# Mutating a nanobody against the glycine–tRNA ligase beta subunit

The target, glycine–tRNA ligase beta subunit from Pseudomonadota (possibly a single domain): MSYFRTLEEAAALAAANKRVSNILAKADDPVHASLQAALLKDPAEITLATHLVVLLEKLQPMFETGRYQDALVELAALREPVDAFFDSVMVMAEDNQVRVNRLTLLSQLRELFLQVADISLLQ

The starting nanobody, numbered sequentially along its chain: QVQLQESGGGLVQAGGSLRLSCAASGNTISSFLAGWYRQAPGKEREFVAGIAESGINYADSVKGRFTISRDNAKNTVYLQMNSLKPEDTAVYYCAALDVDGLRPYWGQGTQVTVSS

Modelled complex:
């Protein structure tokens, strides 16, 4: 895995984190501690949630063995789902429960981005 | 806290069809974001299809050819695979994703081989 590819993935992560943070900053709604699968309505929303859950399983051994640059590279798998989510999903849904769930998904994503970025920059 | 068992894999000619089944036990499959993944030799596991209470999603490579469905009474998720191509050859895994707990559960996998 090349150093150049790791820098490219770090830039993609920073861009995705900025998009997510801007949306969360606009929201007044509180987020929940956990997602509700029943409220995942849009195909892009389902795809993003699915990739997040599966990716966290893959990342766990990387965190446990200190492989944080490998974890950063693996976050590239979220790039397309994140882009598709923002292209097609209205985060500020009229239904309060759906809106809060979408914000919760973005909050979980932001938490993961920050965890990997903070740790990988210290390596 | 859920056990998953796939069945229905096998060898099929290009253009053919197969129906995969995923029987869940130990918990109700509708409590999860259920789905199908596949892994071809030398490749990473990739998403195929997902089903939630309120929606269905497919990977672009299978859209229009594969159909995911769920039978809650039988606690079973299905993948109908039509117009199969050699590039669909893979081990197919059923997944039950606990989005609340951020944890996936996996079946053992079933081999699908599509001959040209």
């Amino acid at each position: 895995m090349s150093y150049f590819r790791t820098l490219e993935e770090a830039a993609a992560l920073a861009a995705a984190n900025k998009r997510v943070s801007n949306i969360l900053a606009k929201a007044d709604d509180p987020v929940h501690a956990s997602l509700q699968a029943a409220l995942l309505k849009d195909p892009a929303e389902i795809t993003l949630a699915t990739h997040l859950v599966v990716l966290l399983e893959k990342l766990q051994p990387m965190f446990e063995t200190g492989r944080y640059q490998d974890a950063l590279v693996e976050l590239a798998a979220l790039r397309e789902p994140v882009d598709a989510f923002f292209d097609s999903v209205m985060v500020m849904a009229e239904d309060n429960q759906v809106r809060v769930n979408r914000l919760t998904l973005l909050s979980q994503l932001r938490e993961l981005f920050l965890q990997v970025a903070d740790i990988s920059l210290l390596q | 806290q859920v056990q998953l068992q796939e069945s229905g894999g096998g060898l099929v000619q290009a253009g053919g069809s197969l129906r995969l089944s995923c029987a869940a036990s130990g918990n109700t499959i509708s409590s999860f974001l259920a789905g199908w993944y596949r892994q071809a030799p030398g490749k990473e596991r990739e998403f195929v299809a997902g089903i939630a209470e309120s929606g269905i999603n497919y990977a672009d490579s299978v859209k229009g050819r594969f159909t995911i469905s769920r039978d809650n009474a039988k606690n079973t998720v299905y993948l109908q695979m039509n117009s199969l191509k050699p590039e669909d050859t893979a081990v197919y895994y059923c997944a039950a994703l606990d989005v609340d707990g951020l944890r996936p559960y996996w079946g053992q996998g079933t081999q699908v081989t599509v001959s040209s």

Every structure and binding outcome described here is a computer prediction, not a measurement.

## Mutant 1

Q: What do S54T in the nanobody's CDR2 and L97N in its CDR3 do?

A: They bring a large predicted loss, so the starting design remains the incumbent, the best so far. S54 hydrogen-bonds to the target's L40 backbone and touches K41, while L97 rests on the target's helical T50, V53 and V54. The mutant has no reliable pose, but polar asparagine plausibly suits that largely nonpolar patch poorly.

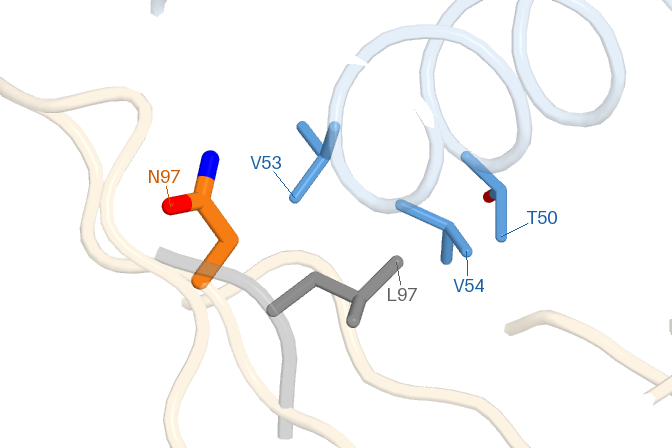
L97N beside target T50, V53 and V54, with the old side chain gray, the new one orange and target residues blue. The close-ups each come from a single predicted structure, whose polar contacts are dashed; some don't hold up in repeat predictions, and the text doesn't count them.

## Mutant 2

Q: How do G55V in CDR2 and D100E in CDR3 fare?

A: The modelled interaction gets stronger, and both mutations enter the incumbent. G55 only grazes target I46, whereas valine lies against K41, D42, P43 and I46. E100 still touches target S34 but lacks aspartate's hydrogen bond, and the nanobody's S54 loses its bond to target L40. The added nonpolar contact may outweigh these losses, though neither mutation is tested alone.

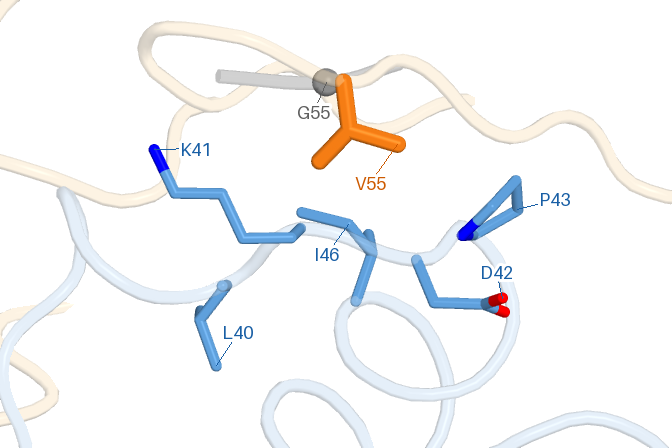
G55V with target L40, K41, D42, P43 and I46.

## Mutant 3

Q: What follows from S31G in CDR1 and E100A in CDR3?

A: The prediction is essentially unchanged, and the incumbent stays. Serine and glycine alike only brush target A37. Alanine trades glutamate's packing on target S34 for a faint touch on S34 and L35, suggesting that the acidic side chain contributes little.

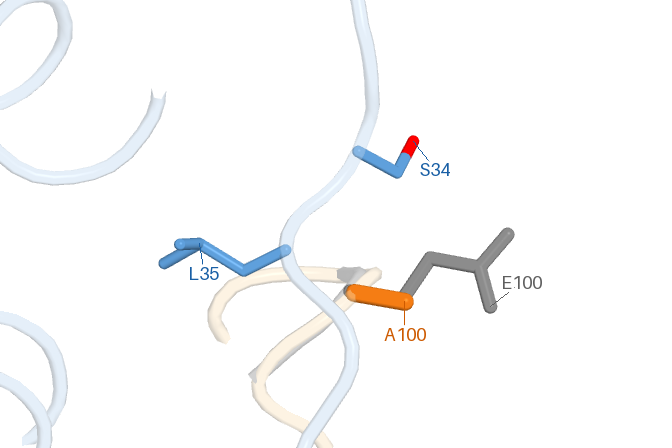
E100A near target S34 and L35.

## Mutant 4

Q: How does CDR3 respond to E100R and L102A?

A: This mutant is far inferior by the score. Arginine meets target S34 as glutamate does, but alanine hardly reaches target L56, on which leucine rests. Losing that hydrophobic contact is a likely cost, although the charge reversal may also matter.

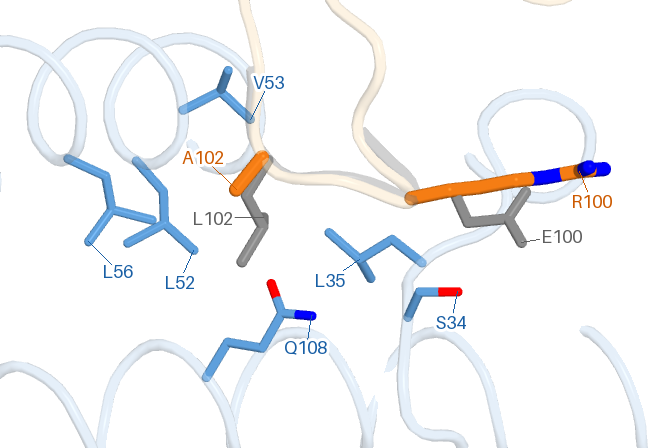
L102A and E100R with target S34, L35, V53 and L56.

## Mutant 5

Q: What happens with L33F in CDR1 and L97Y in CDR3?

A: The mutant is expected to be a much weaker binder. The leucines sit along one target helix, L33 on I46 and T50, and L97 on T50, V53 and V54. Rigid aromatic rings may crowd this surface, but the pose is too uncertain to show it.

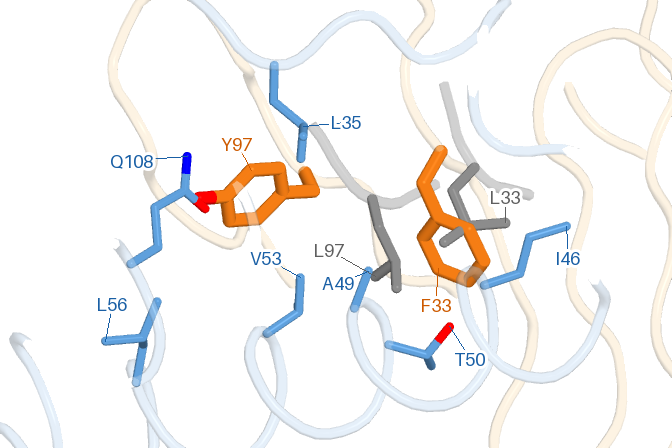
L33F and L97Y with target I46, A49, T50 and V53.

## Mutant 6

Q: Where do F32V in CDR1 and S54I in CDR2 leave the design?

A: It comes out behind in the prediction. Position 32 skims target A37 either way. Serine lightly touches target L40 and K41, while isoleucine finds no lasting partner. Nearby, the nanobody's A52 gains contact with target I46 as its N57 loses it, so a subtle loop rearrangement may be involved.

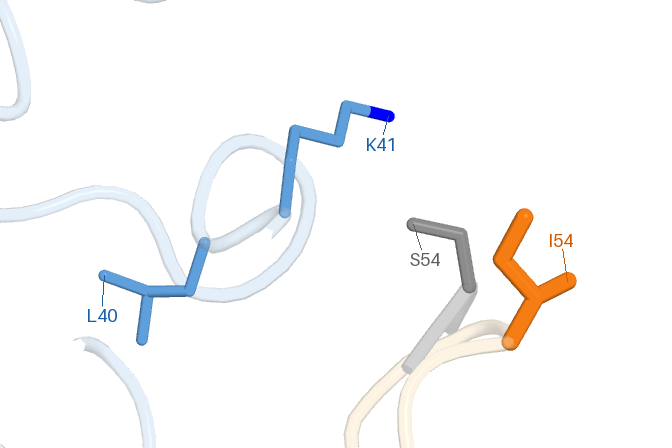
S54I near target L40 and K41.

## Mutant 7

Q: What is the effect of E53W and N57L, both in CDR2?

A: The modelled interaction gets much weaker, with no dependable placement. In the incumbent, E53 touches target A38, and N57 packs against P43 and I46 while hydrogen-bonding to the P43 backbone and T47. Leucine's side chain cannot make those bonds, and tryptophan adds considerable bulk; either could be responsible.

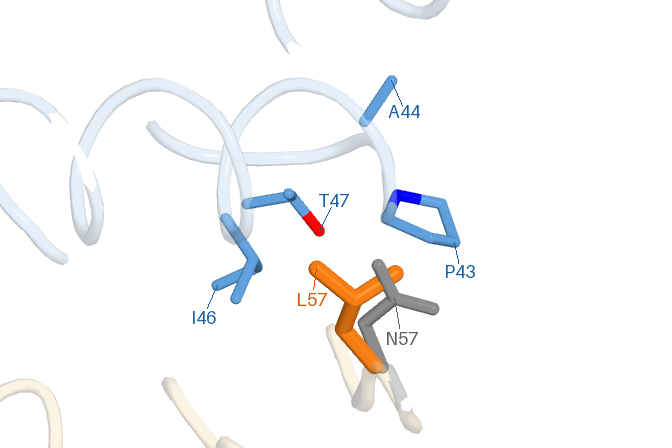
N57L laid onto the earlier design's pose, with target P43, A44, I46 and T47.

## Mutant 8

Q: What comes of pairing G50I in CDR2 with L97Y in CDR3?

A: The result is a predicted loss. Where glycine scarcely meets target I46, isoleucine contacts T50 and V54, while tyrosine retains only V53 of leucine's partners. The nanobody shifts: its framework Y37 leaves target T50 and V54 for E57, and its E44 pairs with target R67. The extra bulk seems to displace it.

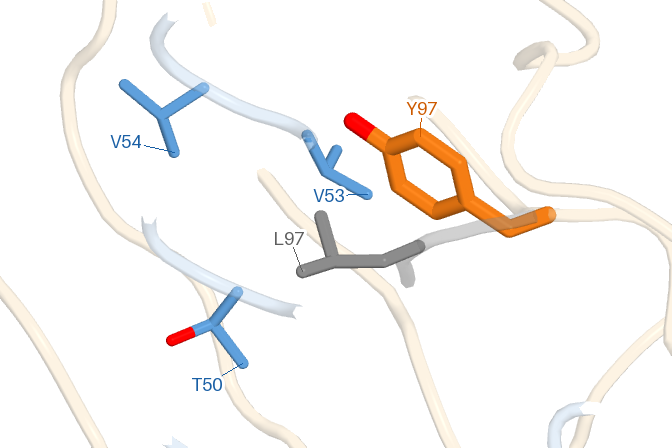
L97Y with target T50, V53 and V54.

## Mutant 9

Q: How does the design take S31L in CDR1 and L102V in CDR3?

A: It falls far behind in the prediction and has no trustworthy pose. S31 is marginal, just grazing target A37, whereas L102 packs against target L56. As with alanine in mutant 4, a shorter residue at 102 may fail to reach, though the larger residue at 31 could also interfere.

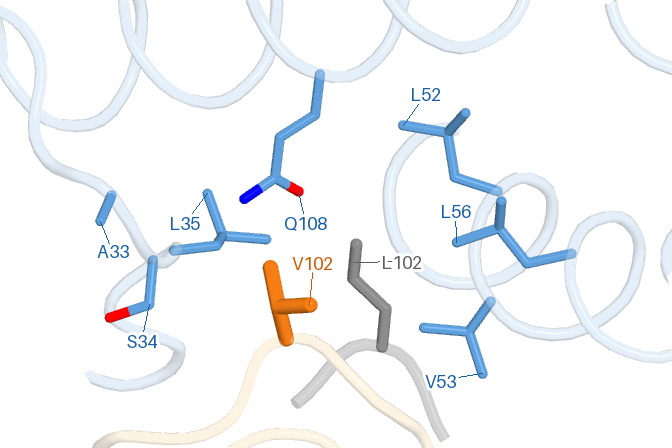
L102V with target L35, L52, V53, L56 and Q108.

## Mutant 10

Q: What do L33V in CDR1 and G50R in CDR2 change?

A: The mutant is level by the score and is not adopted. Valine preserves leucine's contacts with target I46 and T50. Arginine, replacing a barely involved glycine, lies on those same residues and hydrogen-bonds to T47 and T50. However, the nanobody's Y37 loses target T50 and V54, perhaps cancelling the benefit.

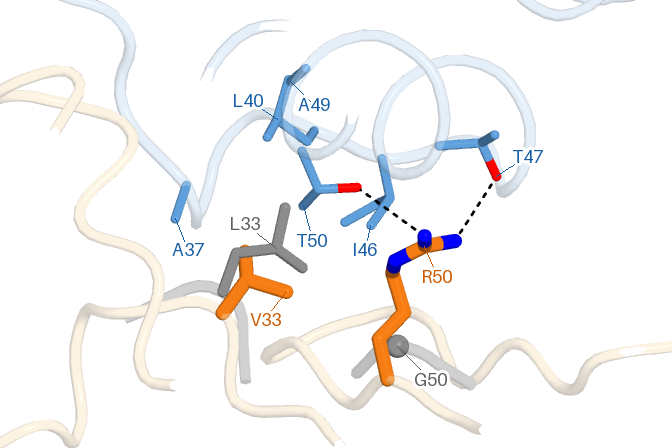
L33V and G50R with target I46, T47, A49 and T50.

## Mutant 11

Q: What results from V99N and P104K in CDR3?

A: A large predicted loss follows. V99 lies on target L35, Q36 and A37, and P104 on V53 and E57. Lysine might in principle pair with E57, yet no convincing pose emerges. Giving up valine's nonpolar surface or proline's rigidity could explain this.

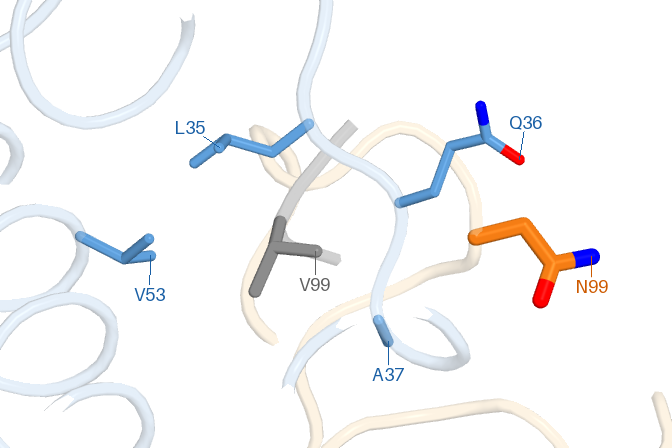
V99N laid onto the earlier design's pose, with target L35, Q36, A37 and V53.

## Mutant 12

Q: How do F32I in CDR1 and I56R in CDR2 compare with the incumbent?

A: They come out about even in the prediction and are left aside. Before and after, position 32 only brushes target A37 and position 56 only brushes P43. These peripheral sites apparently leave room for different side chains.

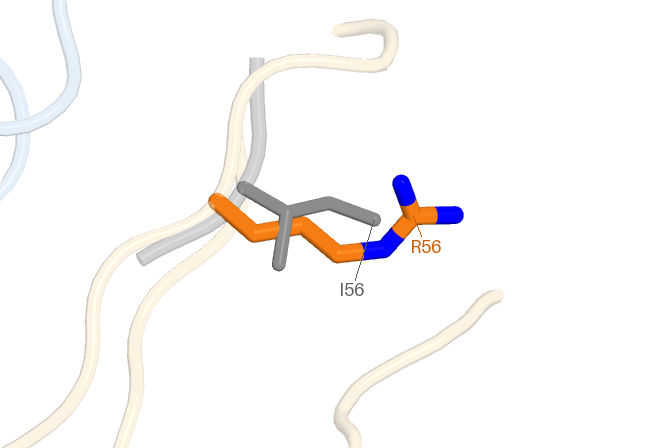
I56R, with no target residue close enough to be drawn.

## Mutant 13

Q: What happens when N57T in CDR2 joins P104I in CDR3?

A: The mutant is expected to be a weaker binder. Threonine still packs against target P43 and I46 but lacks asparagine's hydrogen bonds, probably being too short. Isoleucine keeps proline's contact with target E57 and drops V53. The nanobody's L97 and W106 also lose target V54, suggesting a looser fit along the helix.

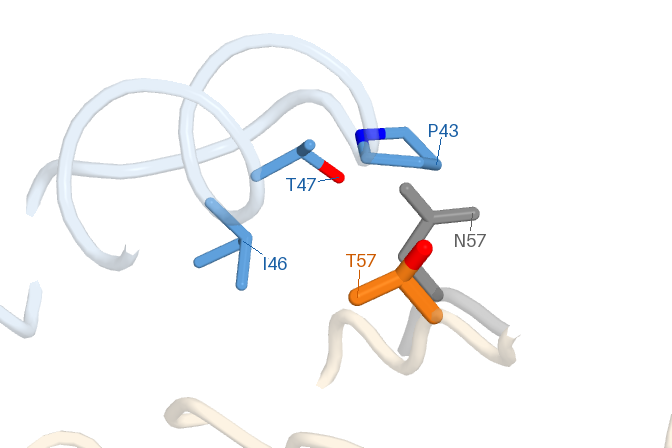
N57T with target P43, I46 and T47.

## Mutant 14

Q: How do E53F in CDR2 and L97W in CDR3 perform?

A: They are far inferior by the score. E53's contact with target A38 and L97's with T50, V53 and V54 give way to an unresolved pose. Both replacements are hydrophobic, which hints that shape matters as well as oiliness.

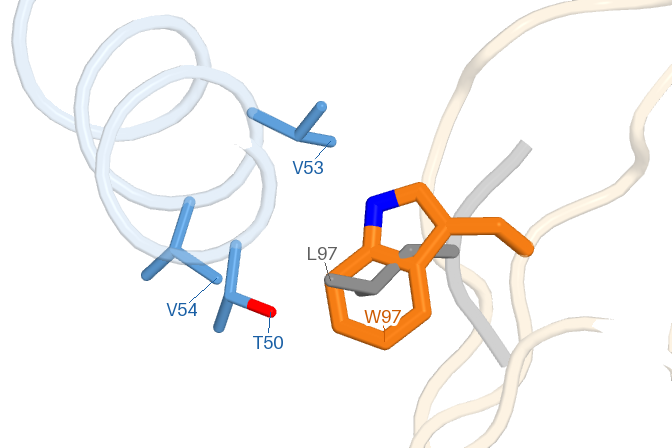
L97W laid onto the earlier design's pose, with target T50, V53 and V54.

## Mutant 15

Q: What do S54N in CDR2 and L97Q in CDR3 bring?

A: The modelled interaction weakens sharply, and the nanobody cannot be placed reliably. S54 has little contact to lose at target L40 and K41. Suspicion therefore falls more on glutamine, whose amide would replace leucine against target T50, V53 and V54.

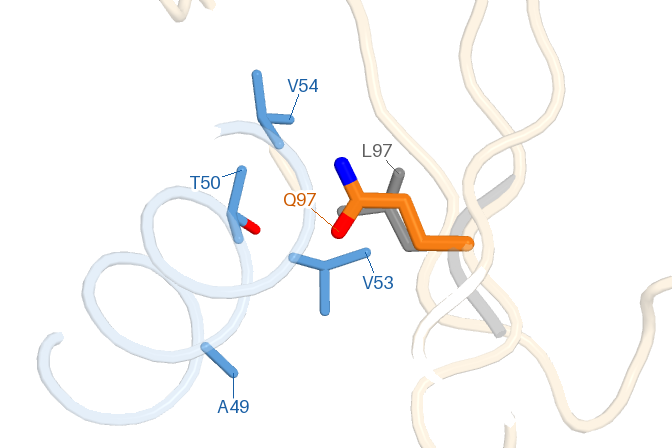
L97Q with target A49, T50, V53 and V54.

## Mutant 16

Q: What is the outcome of L33D in CDR1 with L97M in CDR3?

A: The predicted loss is large. The nanobody adopts a different pose, with both positions leaving the target helix around T50. Aspartate now touches target Q36 and A37 and hydrogen-bonds to the backbone of A37 and A38, while methionine meets S34. A charge probably sits poorly against target I46, and the new bonds do not appear to compensate.

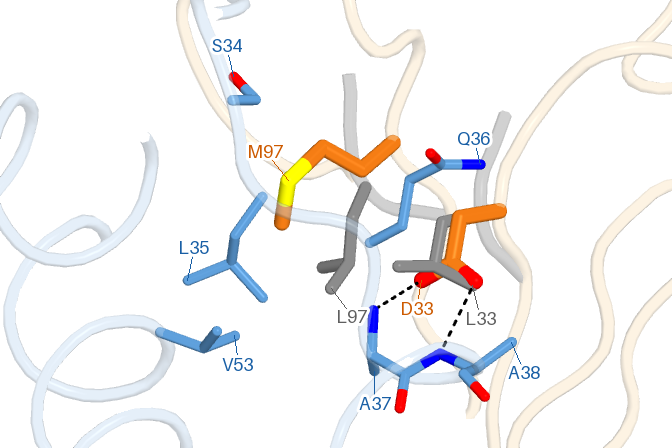
L33D and L97M, with the old binder laid onto the new pose, near target S34, Q36, A37 and A38.

## Mutant 17

Q: Where do S31F in CDR1 and P104R in CDR3 lead?

A: The mutant comes out far behind in the prediction, without a credible pose. Phenylalanine replaces a serine that skims target A37, and arginine a proline resting on V53 and E57. With lysine and isoleucine also in losing mutants, proline's compact ring may help shape CDR3.

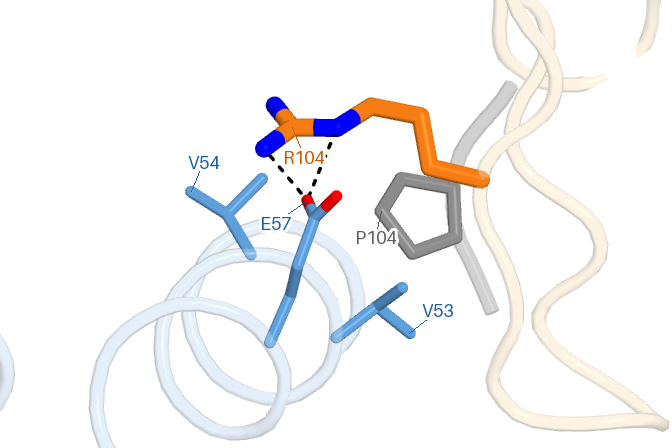
P104R with target V53, V54 and E57.

## Mutant 18

Q: What do V99L and E100A do together in CDR3?

A: They yield a predicted gain, and both are kept. Leucine retains valine's contacts with target L35 and A37, gives up Q36, and reaches L40 and A49. A100 exchanges glutamate's packing on target S34 for a backbone-to-backbone hydrogen bond with L35. E100A made no evident difference alongside S31G, so leucine's deeper hydrophobic reach may be the main cause, though the two could cooperate.

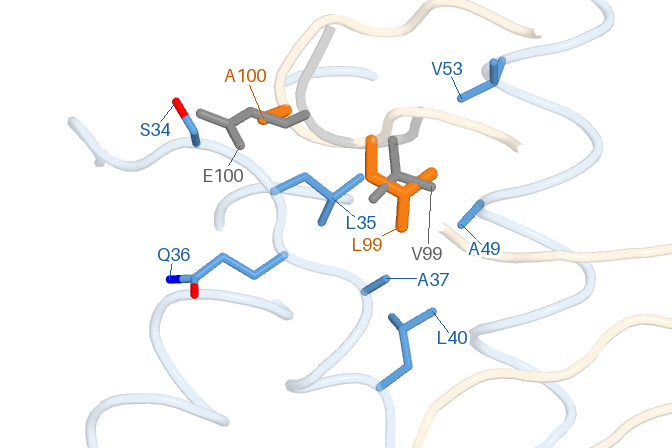
V99L and E100A with target S34, L35, A37, L40 and A49.

## What does this target want from a binder?

The best design is mutant 18, carrying G55V, V99L and D100A relative to the start. It is expected to be a much stronger binder than the starting nanobody, and its interface is modelled with confidence.

Its sequence: QVQLQESGGGLVQAGGSLRLSCAASGNTISSFLAGWYRQAPGKEREFVAGIAESVINYADSVKGRFTISRDNAKNTVYLQMNSLKPEDTAVYYCAALDLAGLRPYWGQGTQVTVSS

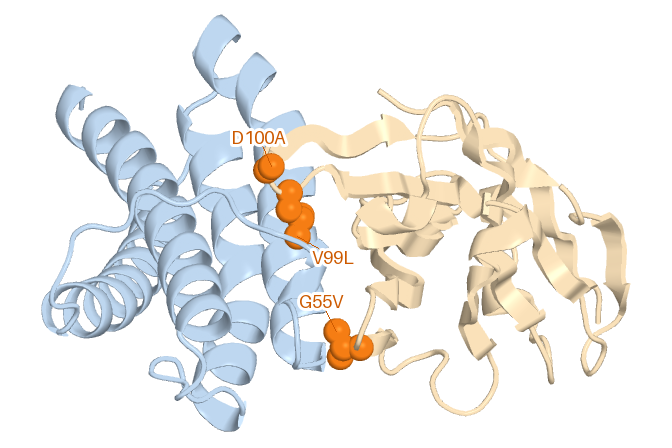
The final complex, with the target pale blue, the nanobody pale orange and side chains that differ from the start as orange spheres.

The predictions favor medium-sized aliphatic side chains along the target's helix and adjoining loop. The nanobody's L97 covers target T50 and V53, L33 meets L40 and I46, and L102 reaches L52, L56 and Q108. Its V55 lies across the target's L40–P43 stretch and I46, while L99 fits among L35, A37, L40 and A49. P104 and the framework aromatics Y37, F47 and W106 complete the packing.

Selected polar contacts accompany this surface. The nanobody's N57 hydrogen-bonds to target P43 and T47, S54 to K41, and W106 to E57, while its E44 forms a salt bridge with K58. At position 100, alanine suffices because the backbone makes the bond.

The predictions argue against polar or aromatic residues at nanobody position 97, a ring or acidic residue at 33, shortening L102, and replacing N57 or P104. Since mutations always come in pairs, these preferences are inferences, best supported at position 97, where every replacement tried belongs to a mutant predicted to bind more weakly.